Student: The target is a type II toxin-antitoxin system VapC family toxin from an Elusimicrobiota bacterium, possibly just one domain: MTVYLESSALLRRLLGEAGTIDGWGDWRRCYTSEITVVESLRAFDRLRLQGKLEDAEVSLMRKSLKRALESIGLIALNPAVLNRASQAFPTVVGTLDAIHLASVLMYADKRKVQPVFLTHDVRLGIAAQALGLEVRGLARDVLH

The starting design is a 66-residue minibinder: MTKEEAIKEARAFLRVGYLDEEQKARLRALIAEYEAAGDDPEKVARIIAKQERLEEEFRRNMFRPQ

Predicted complex (target, then binder):
Amino acid sequence: MTVYLESSALLRRLLGEAGTIDGWGDWRRCYTSEITVVESLRAFDRLRLQGKLEDAEVSLMRKSLKRALESIGLIALNPAVLNRASQAFPTVVGTLDAIHLASVLMYADKRKVQPVFLTHDVRLGIAAQALGLEVRGLARDVLH
Amino acid sequence: MTKEEAIKEARAFLRVGYLDEEQKARLRALIAEYEAAGDDPEKVARIIAKQERLEEEFRRNMFRPQ
């Protein structure tokens, strides 16, 4: 099984929040966007500024992210991905969501695989489902 | 890495929380080793090395199925 690990799913696991992906790590290949690295580091900095992470905890999160990225394939944020992210989607999505969807769709097409899209973001998950992706990490009442 | 920095890192692991209860218990026992060692530089160095191996095990296992 190939999975696409979207930022919210990675961050919930790193931060030890409840309700992480069922069957975490039970995959052969894991991919994410290069933008996920930026999103994660921005999240750690935001939590530090909000007083929710101390400096030692930010340092630990950065070490943990670095180690996690050794097990995750990075999909380049290149002009082709950016162009696809600029095109139409079946539901309302933000710019970062569009980048994730463009990245996974182009990877799936290029590699001839059907990755499972792992996210806790409901809007992004609905958009991914509408694009024909299997989605995991949403509350069951949202998934039909 | 100093003893004080190492203890702060160990406590950060306990608070951040991607560890299970068994992993947390192992880390709490290691923190107690620092207290027993006091300022003995050889004992402290050995505990730091043990902590580094343990923390790398925790990071490595973050992506493994349970």
């Amino acid at each position: 099984m190939t999975v696409y690990l979207e930022s919210s799913a990675l961050l919930r696991r790193l931060l030890g929040e409840a309700g992480t992906i069922d069957g975490w790590g039970d995959w052969r290949r894991c991919y994410t966007s290069e933008i996920t690295v930026v999103e994660s580091l921005r999240a750690f900095d935001r939590l530090r500024l909000q007083g929710k992470l101390e400096d030692a905890e930010v340092s630990l999160m950065r070490k943990s992210l670095k180690r996690a990225l050794e097990s995750i394939g990075l999909i380049a944020l290149n002009p082709a991905v950016l162009n696809r992210a600029s095109q139409a989607f079946p539901t309302v999505v933000g710019t970062l969501d569009a980048i994730h969807l463009a990245s996974v769709l182009m990877y799936a097409d290029k590699r001839k695989v059907q990755p499972v899209f792992l996210t806790h973001d409901v809007r992004l998950g609905i958009a991914a489902q509408a694009l024909g992706l299997e989605v995991r990490g949403l509350a069951r009442d949202v998934l039909h | 890495m100093t003893k004080e920095e190492a203890i702060k890192e160990a406590r950060a692991f306990l608070r951040v929380g991607y560890l299970d209860e068994e992993q947390k218990a192992r880390l709490r026992a290691l923190i107690a080793e620092y207290e027993a060692a006091g300022d003995d530089p050889e004992k402290v160095a050995r505990i730091i090395a043990k902590q580094e191996r343990l923390e790398e095990e925790f990071r490595r296992n973050m992506f493994r199925p349970q």

Where do they meet?

Tutor: The binder's first helix and following loop lie against target A56, E57, L60 and M61. Its third helix crosses target K63, S64 and R67, and its tail reaches a hydrophobic patch around target W24, A68 and I72. All structures and binding outcomes here are computed, not measured.

Student: What does R59F do to affinity?

Tutor: It raises predicted affinity greatly. In the third helix, the arginine lies against target K63, S64 and R67. Phenylalanine keeps those contacts, adds target L60 and removes a positive charge from between positive neighbors, any of which may help. This becomes the reference, the design that later changes build on.

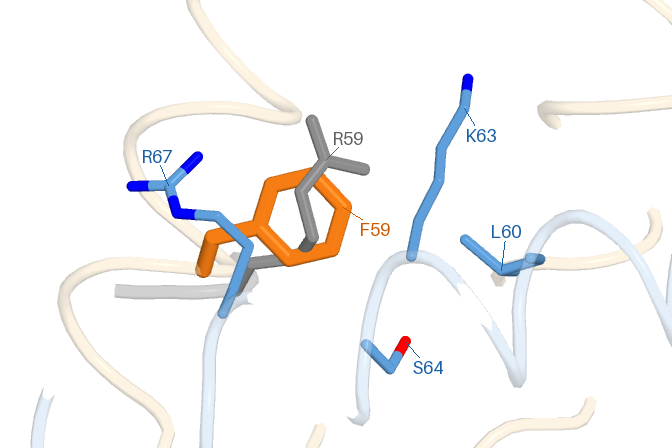
R59F beside target L60, K63, S64 and R67, with the old side chain gray, the new one orange and the target's residues blue. Here and below, any dashes link polar atoms that lie close in one sampled model; the text counts only contacts that most of the models share.

Student: What's the verdict on G17D+F59Y?

Tutor: Unfavorable: much weaker predicted binding. Binder G17, in the loop, makes a backbone hydrogen bond to target L14; aspartate loses it and rests on target G16. Tyrosine at 59 loses target L60. The loop may need glycine's flexibility, but either change could be responsible.

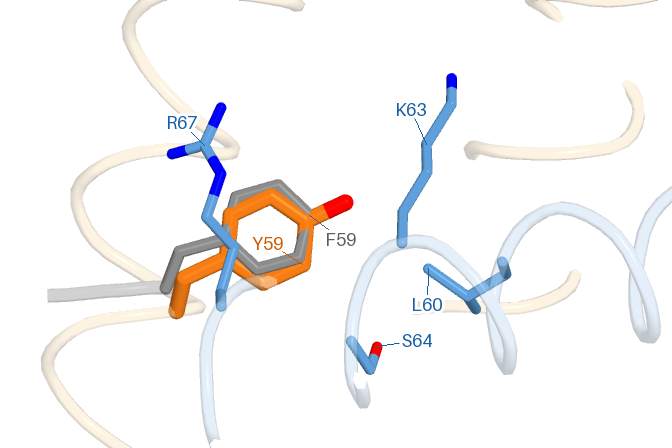
F59Y with target L60, K63, S64 and R67.

Student: Does Y18E+M62L impair binding?

Tutor: Yes, severely, in the prediction. The loop's Y18 lies against target R13 and L14 and hydrogen-bonds to target S64, whereas glutamate hardly reaches the surface. Leucine at 62, in the third helix, keeps methionine's backbone hydrogen bonds to target R13 and W24 but trades R67 and A68 for L14.

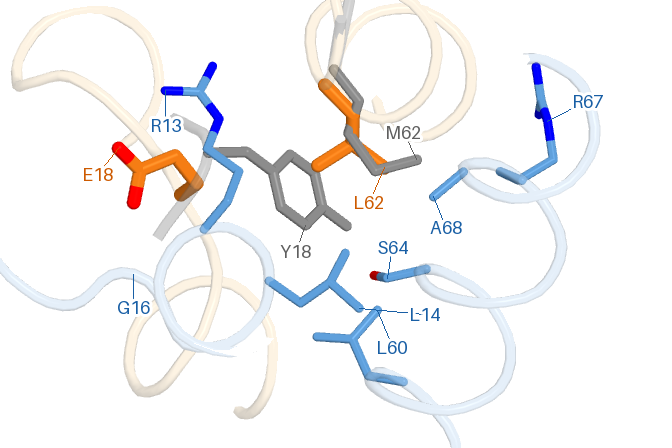
Y18E and M62L with target R13, L14, S64, R67 and A68.

Student: Is binding diminished with Y18D alone?

Tutor: Yes, predicted binding falls sharply. Aspartate forms a salt bridge with target R13 but gives up the ring's contacts with target L14 and S64, and binder G17 loses its backbone bond. A charge pair apparently cannot replace that fit.

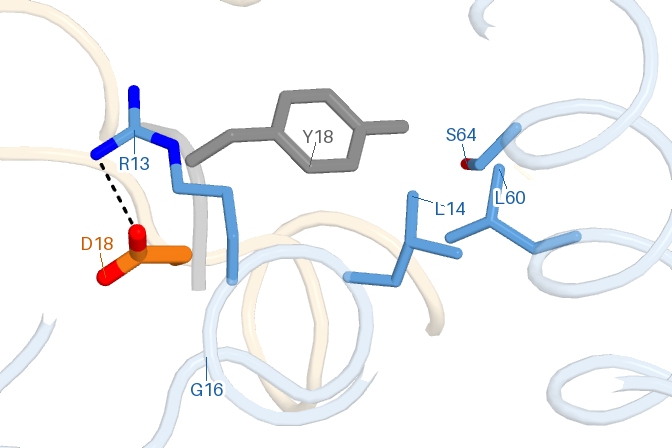
Y18D with target R13, L14, G16 and S64.

Student: Where does F13L+R60H stand against the reference?

Tutor: Far behind in predicted binding. Leucine at 13, in the first helix, still touches target L60, as phenylalanine does. Binder R60 only grazes target R67, and histidine makes no lasting contact. Binder A12, G17 and Y18 each lose some hold, but the local contacts hardly explain so large a drop.

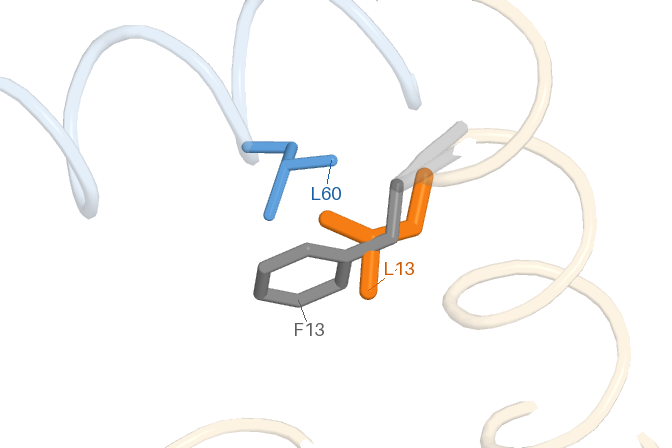
F13L with target L60.

Student: Which binds more tightly, V16I+F59M or the reference?

Tutor: The reference, by a wide predicted margin. Isoleucine in the loop keeps valine's contacts with target L60 and M61 and adds E57. Methionine at 59 loses target L60, and binder G17's backbone bond disappears. The bulkier isoleucine may displace the loop, though its effect is not isolated.

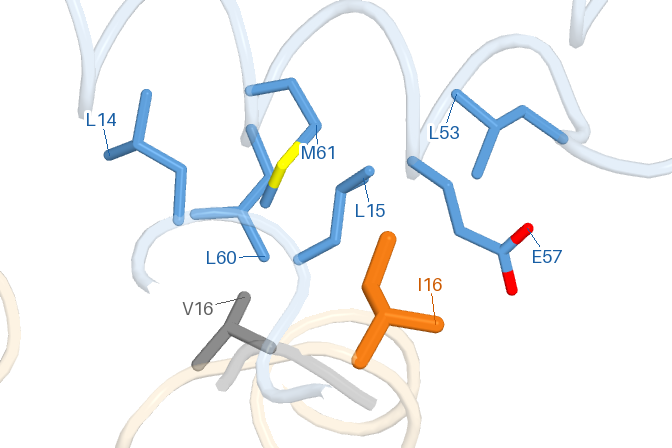
V16I with target E57, L60 and M61.

Student: How does M62Q affect affinity?

Tutor: It reduces predicted affinity greatly. Methionine sits against target S64, R67 and A68, while glutamine merely brushes target R13 and W24 and loses the backbone bonds to them. Binder Y18 loosens too. The two side chains are similar in length, so the polar amide is the likely problem.

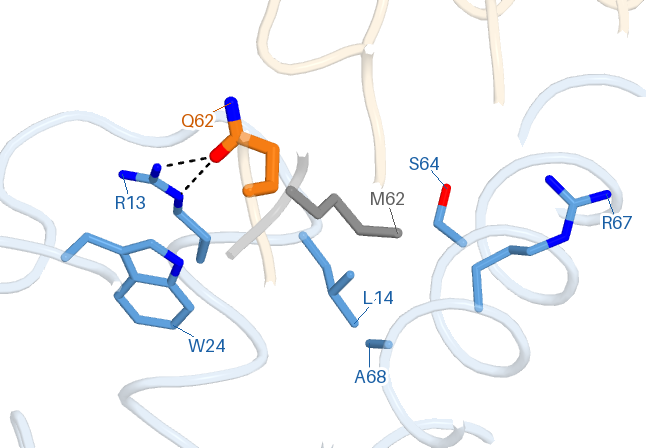
M62Q with target R13, W24, S64, R67 and A68.

Student: And the verdict on F63M+R64K?

Tutor: Favorable: stronger predicted binding. In the tail, methionine keeps phenylalanine's contacts with target W24, A68, S71 and I72 but lets go of L5 and W27. Lysine at 64, like arginine, only skims the target. A flexible side chain might settle more comfortably here, but the contacts don't explain the gain. Both changes enter the reference.

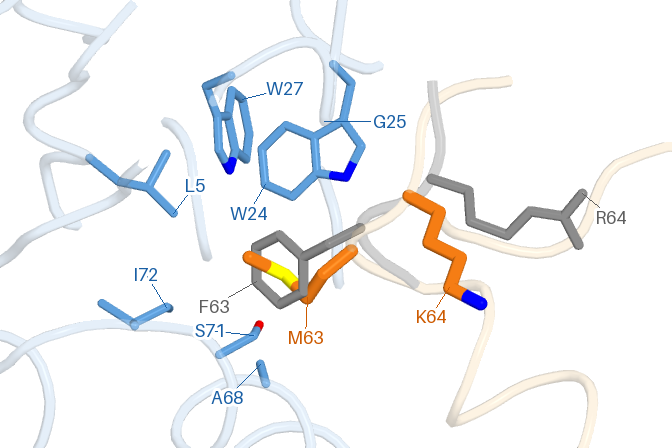
F63M and R64K with target L5, W24, G25, W27, A68, S71 and I72.

Student: Does F59Q+M62Y impair binding?

Tutor: Yes, the predicted loss is large. Glutamine at 59 loses target L60, and tyrosine at 62 loses target R67 and A68. Each hydrogen-bonds to target S64, while binder Y18 loses its own bond to that serine. The new polar groups may be competing with an existing partner.

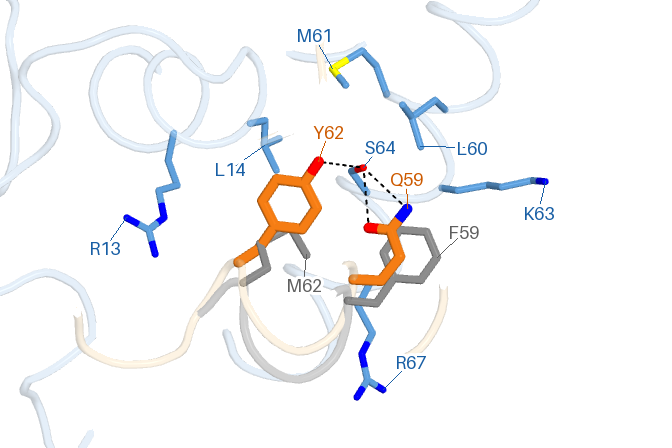
F59Q and M62Y with target R13, L14, L60, K63, S64 and R67.

Student: Is binding diminished in the F59V+M62F variant?

Tutor: Yes, heavily, by prediction. Short valine at 59 reaches only target R67. Phenylalanine at 62 leaves target S64 and R67 to lie against L10, R13, L14, W24 and A68. Both positions thus abandon S64, which the ring's new contacts may not make up for.

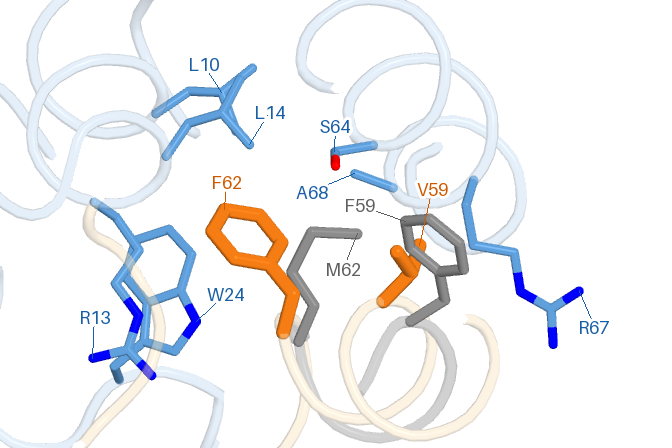
F59V and M62F with target L10, R13, L14, W24, S64, R67 and A68.

Student: Where does the reversal F59R stand?

Tutor: Level with the reference in predicted binding. Arginine loses target L60 but still lies along K63, S64 and R67. Given the earlier large gain from R59F, this is surprising, and the contacts don't account for it. The benefit may depend on the tail, which has since changed. The reference keeps F59.

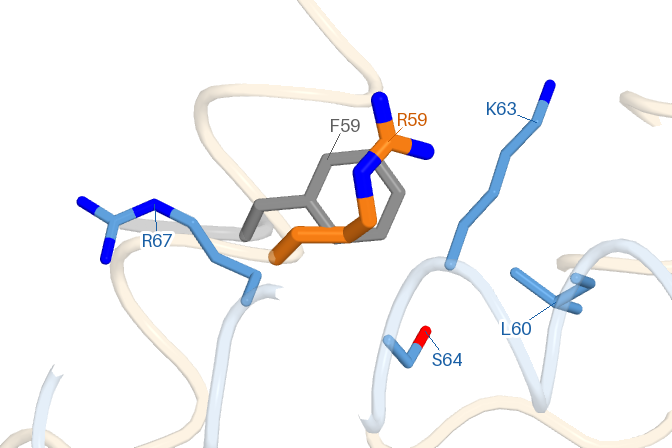
F59R with target L60, K63, S64 and R67.

Student: Which binds more tightly, F13N+Q66E or the reference?

Tutor: The reference is predicted to, by far. The variant adopts a different pose, in which asparagine at 13 hydrogen-bonds to the backbone of target L69, I72 and L74, replacing phenylalanine's contact with target L60. Glutamate at the tail's tip loses glutamine's faint contact with target R13 and W24. Losing a hydrophobic anchor could explain the move, though both changes are suspects.

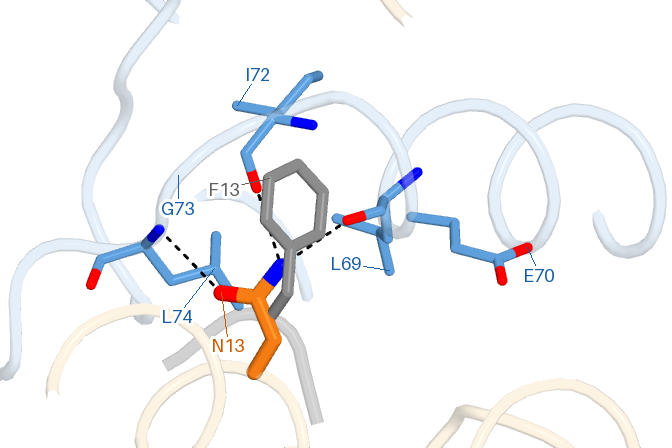
F13N with target L69, E70, I72, G73 and L74, the old binder laid onto the new pose.

Student: What does M63E+Q66E do to affinity?

Tutor: It lowers predicted affinity substantially. Glutamate at 63 leaves target W24, A68, S71 and I72 for a salt bridge with R67, and glutamate at 66 again has no stable partner. Vacating the hydrophobic patch is a plausible cause, but Q66E appears in both of these weaker variants and may contribute.

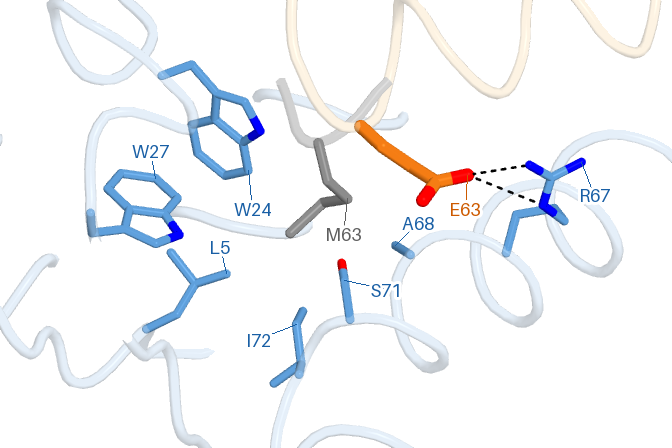
M63E with target W24, R67, A68, S71 and I72.

Student: What's the verdict on M62E?

Tutor: Unfavorable: far weaker predicted binding. Glutamate gains a salt bridge with target R13 and a hydrogen bond to W24, but loses methionine's contacts with target L14, S64, R67 and A68. Binder Y18 also parts from target S64. As with glutamine, a polar tip seems a poor substitute for nonpolar packing.

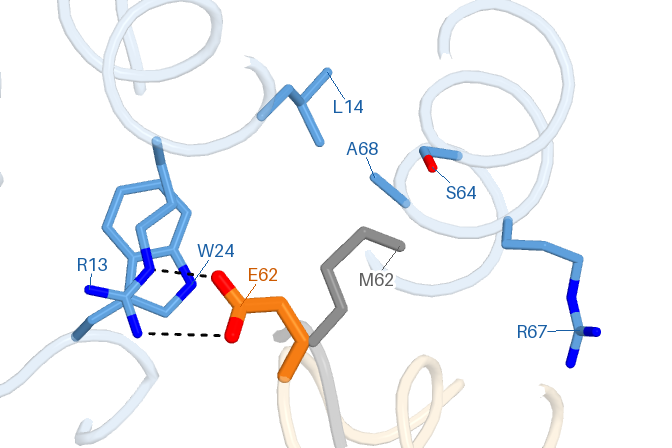
M62E with target R13, L14, W24, S64, R67 and A68.

Student: Does Y18L impair binding?

Tutor: Yes, predicted binding is impaired. Leucine keeps the contact with target L14 but loses R13 and the hydrogen bond to S64. The setback is milder than with aspartate, suggesting that hydrophobic bulk does part of tyrosine's job, and its reach and hydroxyl the rest.

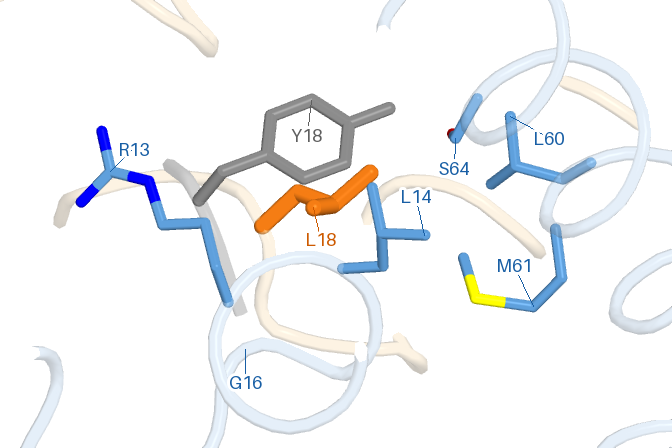
Y18L with target R13, L14 and S64.

Student: Is binding diminished with A12G+Y18M?

Tutor: Yes, it is predicted to weaken. Binder A12 nestles against target A56, E57 and L60; glycine scarcely meets them and tends to destabilize helices. Methionine at 18 only grazes tyrosine's partners and makes no hydrogen bond to target S64. Either loss could matter.

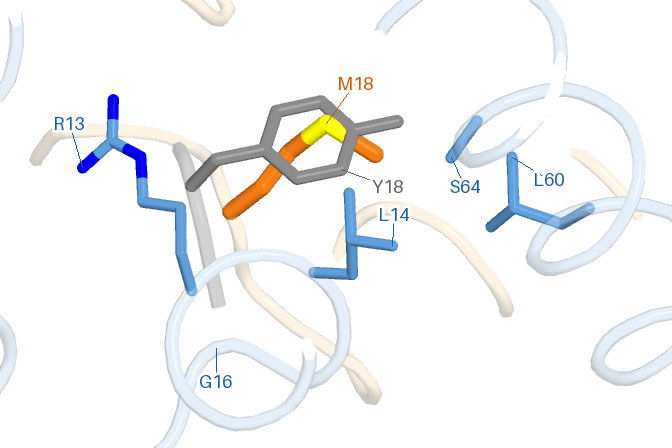
Y18M with target R13, L14, G16 and S64.

Student: Where does K8A+A49E stand?

Tutor: Ahead of the reference in predicted binding. Position 8, in the first helix, just brushes target A56 as either lysine or alanine, and position 49, in the third helix, has no lasting target contact either way. Contacts don't explain the gain; helix stability or a more negative overall charge might. Both changes are carried forward.

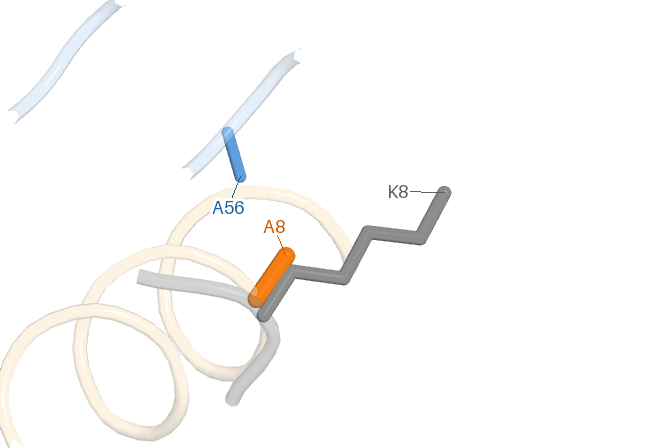
K8A with target A56.

Student: Which binds more tightly, E9R+R15K or the reference?

Tutor: Neither; they look equivalent in the prediction. Arginine at 9 loses glutamate's salt bridge with target K63, while lysine at 15 preserves arginine's bridge with target E57. The bridge to K63 seems dispensable, unless the changes offset each other. The reference stays.

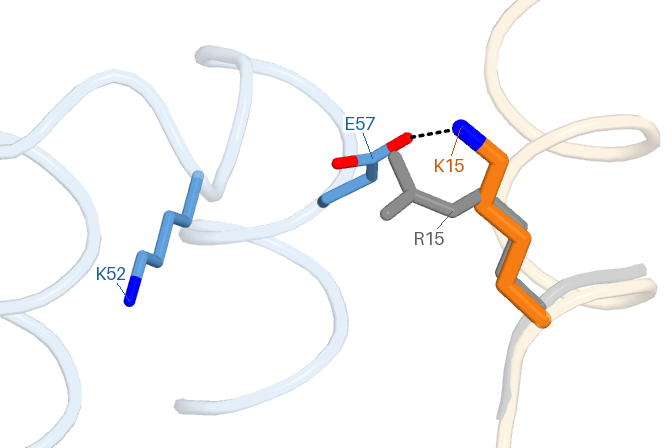
R15K with target K52 and E57.

Student: What does M62F alone do to affinity?

Tutor: It reduces predicted affinity. The ring again reaches target L10, R13, L14 and W24 while leaving S64 and R67. Binder G17 and Y18 lose their backbone bonds to the target, so the ring may be crowding the loop. Being hydrophobic is apparently not enough here.

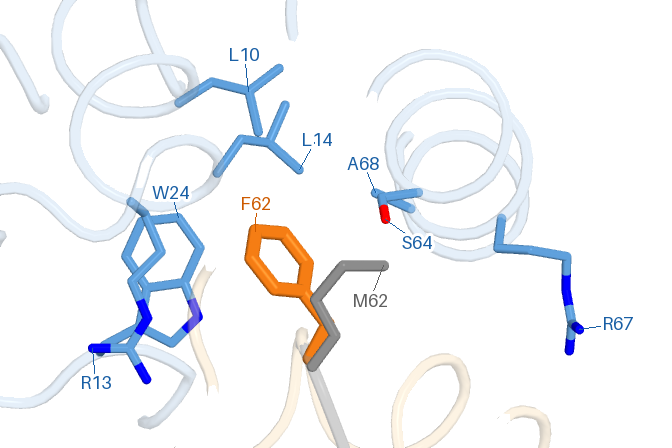
M62F with target L10, R13, L14, W24, S64, R67 and A68.

Student: Which design is best overall?

Tutor: The one carrying K8A+A49E+R59F+F63M+R64K, predicted to bind far better than the start, with a confidently modelled interface: MTKEEAIAEARAFLRVGYLDEEQKARLRALIAEYEAAGDDPEKVARIIEKQERLEEEFFRNMMKPQ

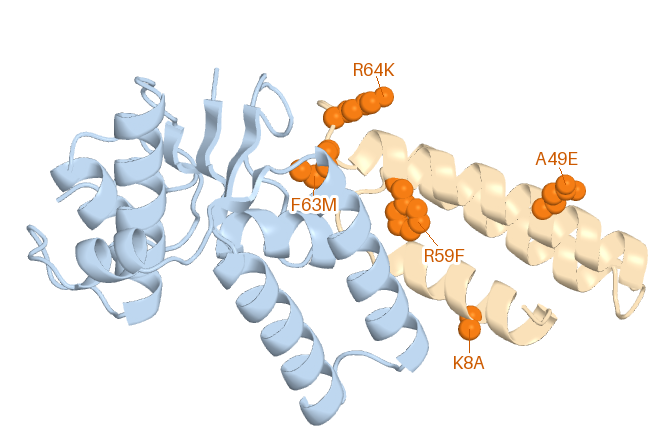
The whole final complex, with the target pale blue, the binder pale orange and the side chains that differ from the start as orange spheres.

Student: What does this target want from a binder?

Tutor: The predictions most clearly favor tyrosine at binder position 18, spanning target R13, L14 and S64, and slim, nonpolar methionine at 62, against target S64, R67 and A68. They favor phenylalanine at 59, though arginine matches it in a later background.

With less certainty, since these positions change only in pairs, they favor binder A12, F13 and V16 around target L60, glycine at 17 for the backbone bond to target L14, and a hydrophobic residue such as methionine at 63 by target W24 and I72. At the edge, either arginine or lysine at 15 can pair with target E57.

They disfavor polar or bulky replacements at 62 and shorter side chains at 18. Above all, avoid trading packing for a salt bridge: acids at binder 18, 62 and 63 each find a target arginine, yet each of those variants is predicted to bind much more weakly.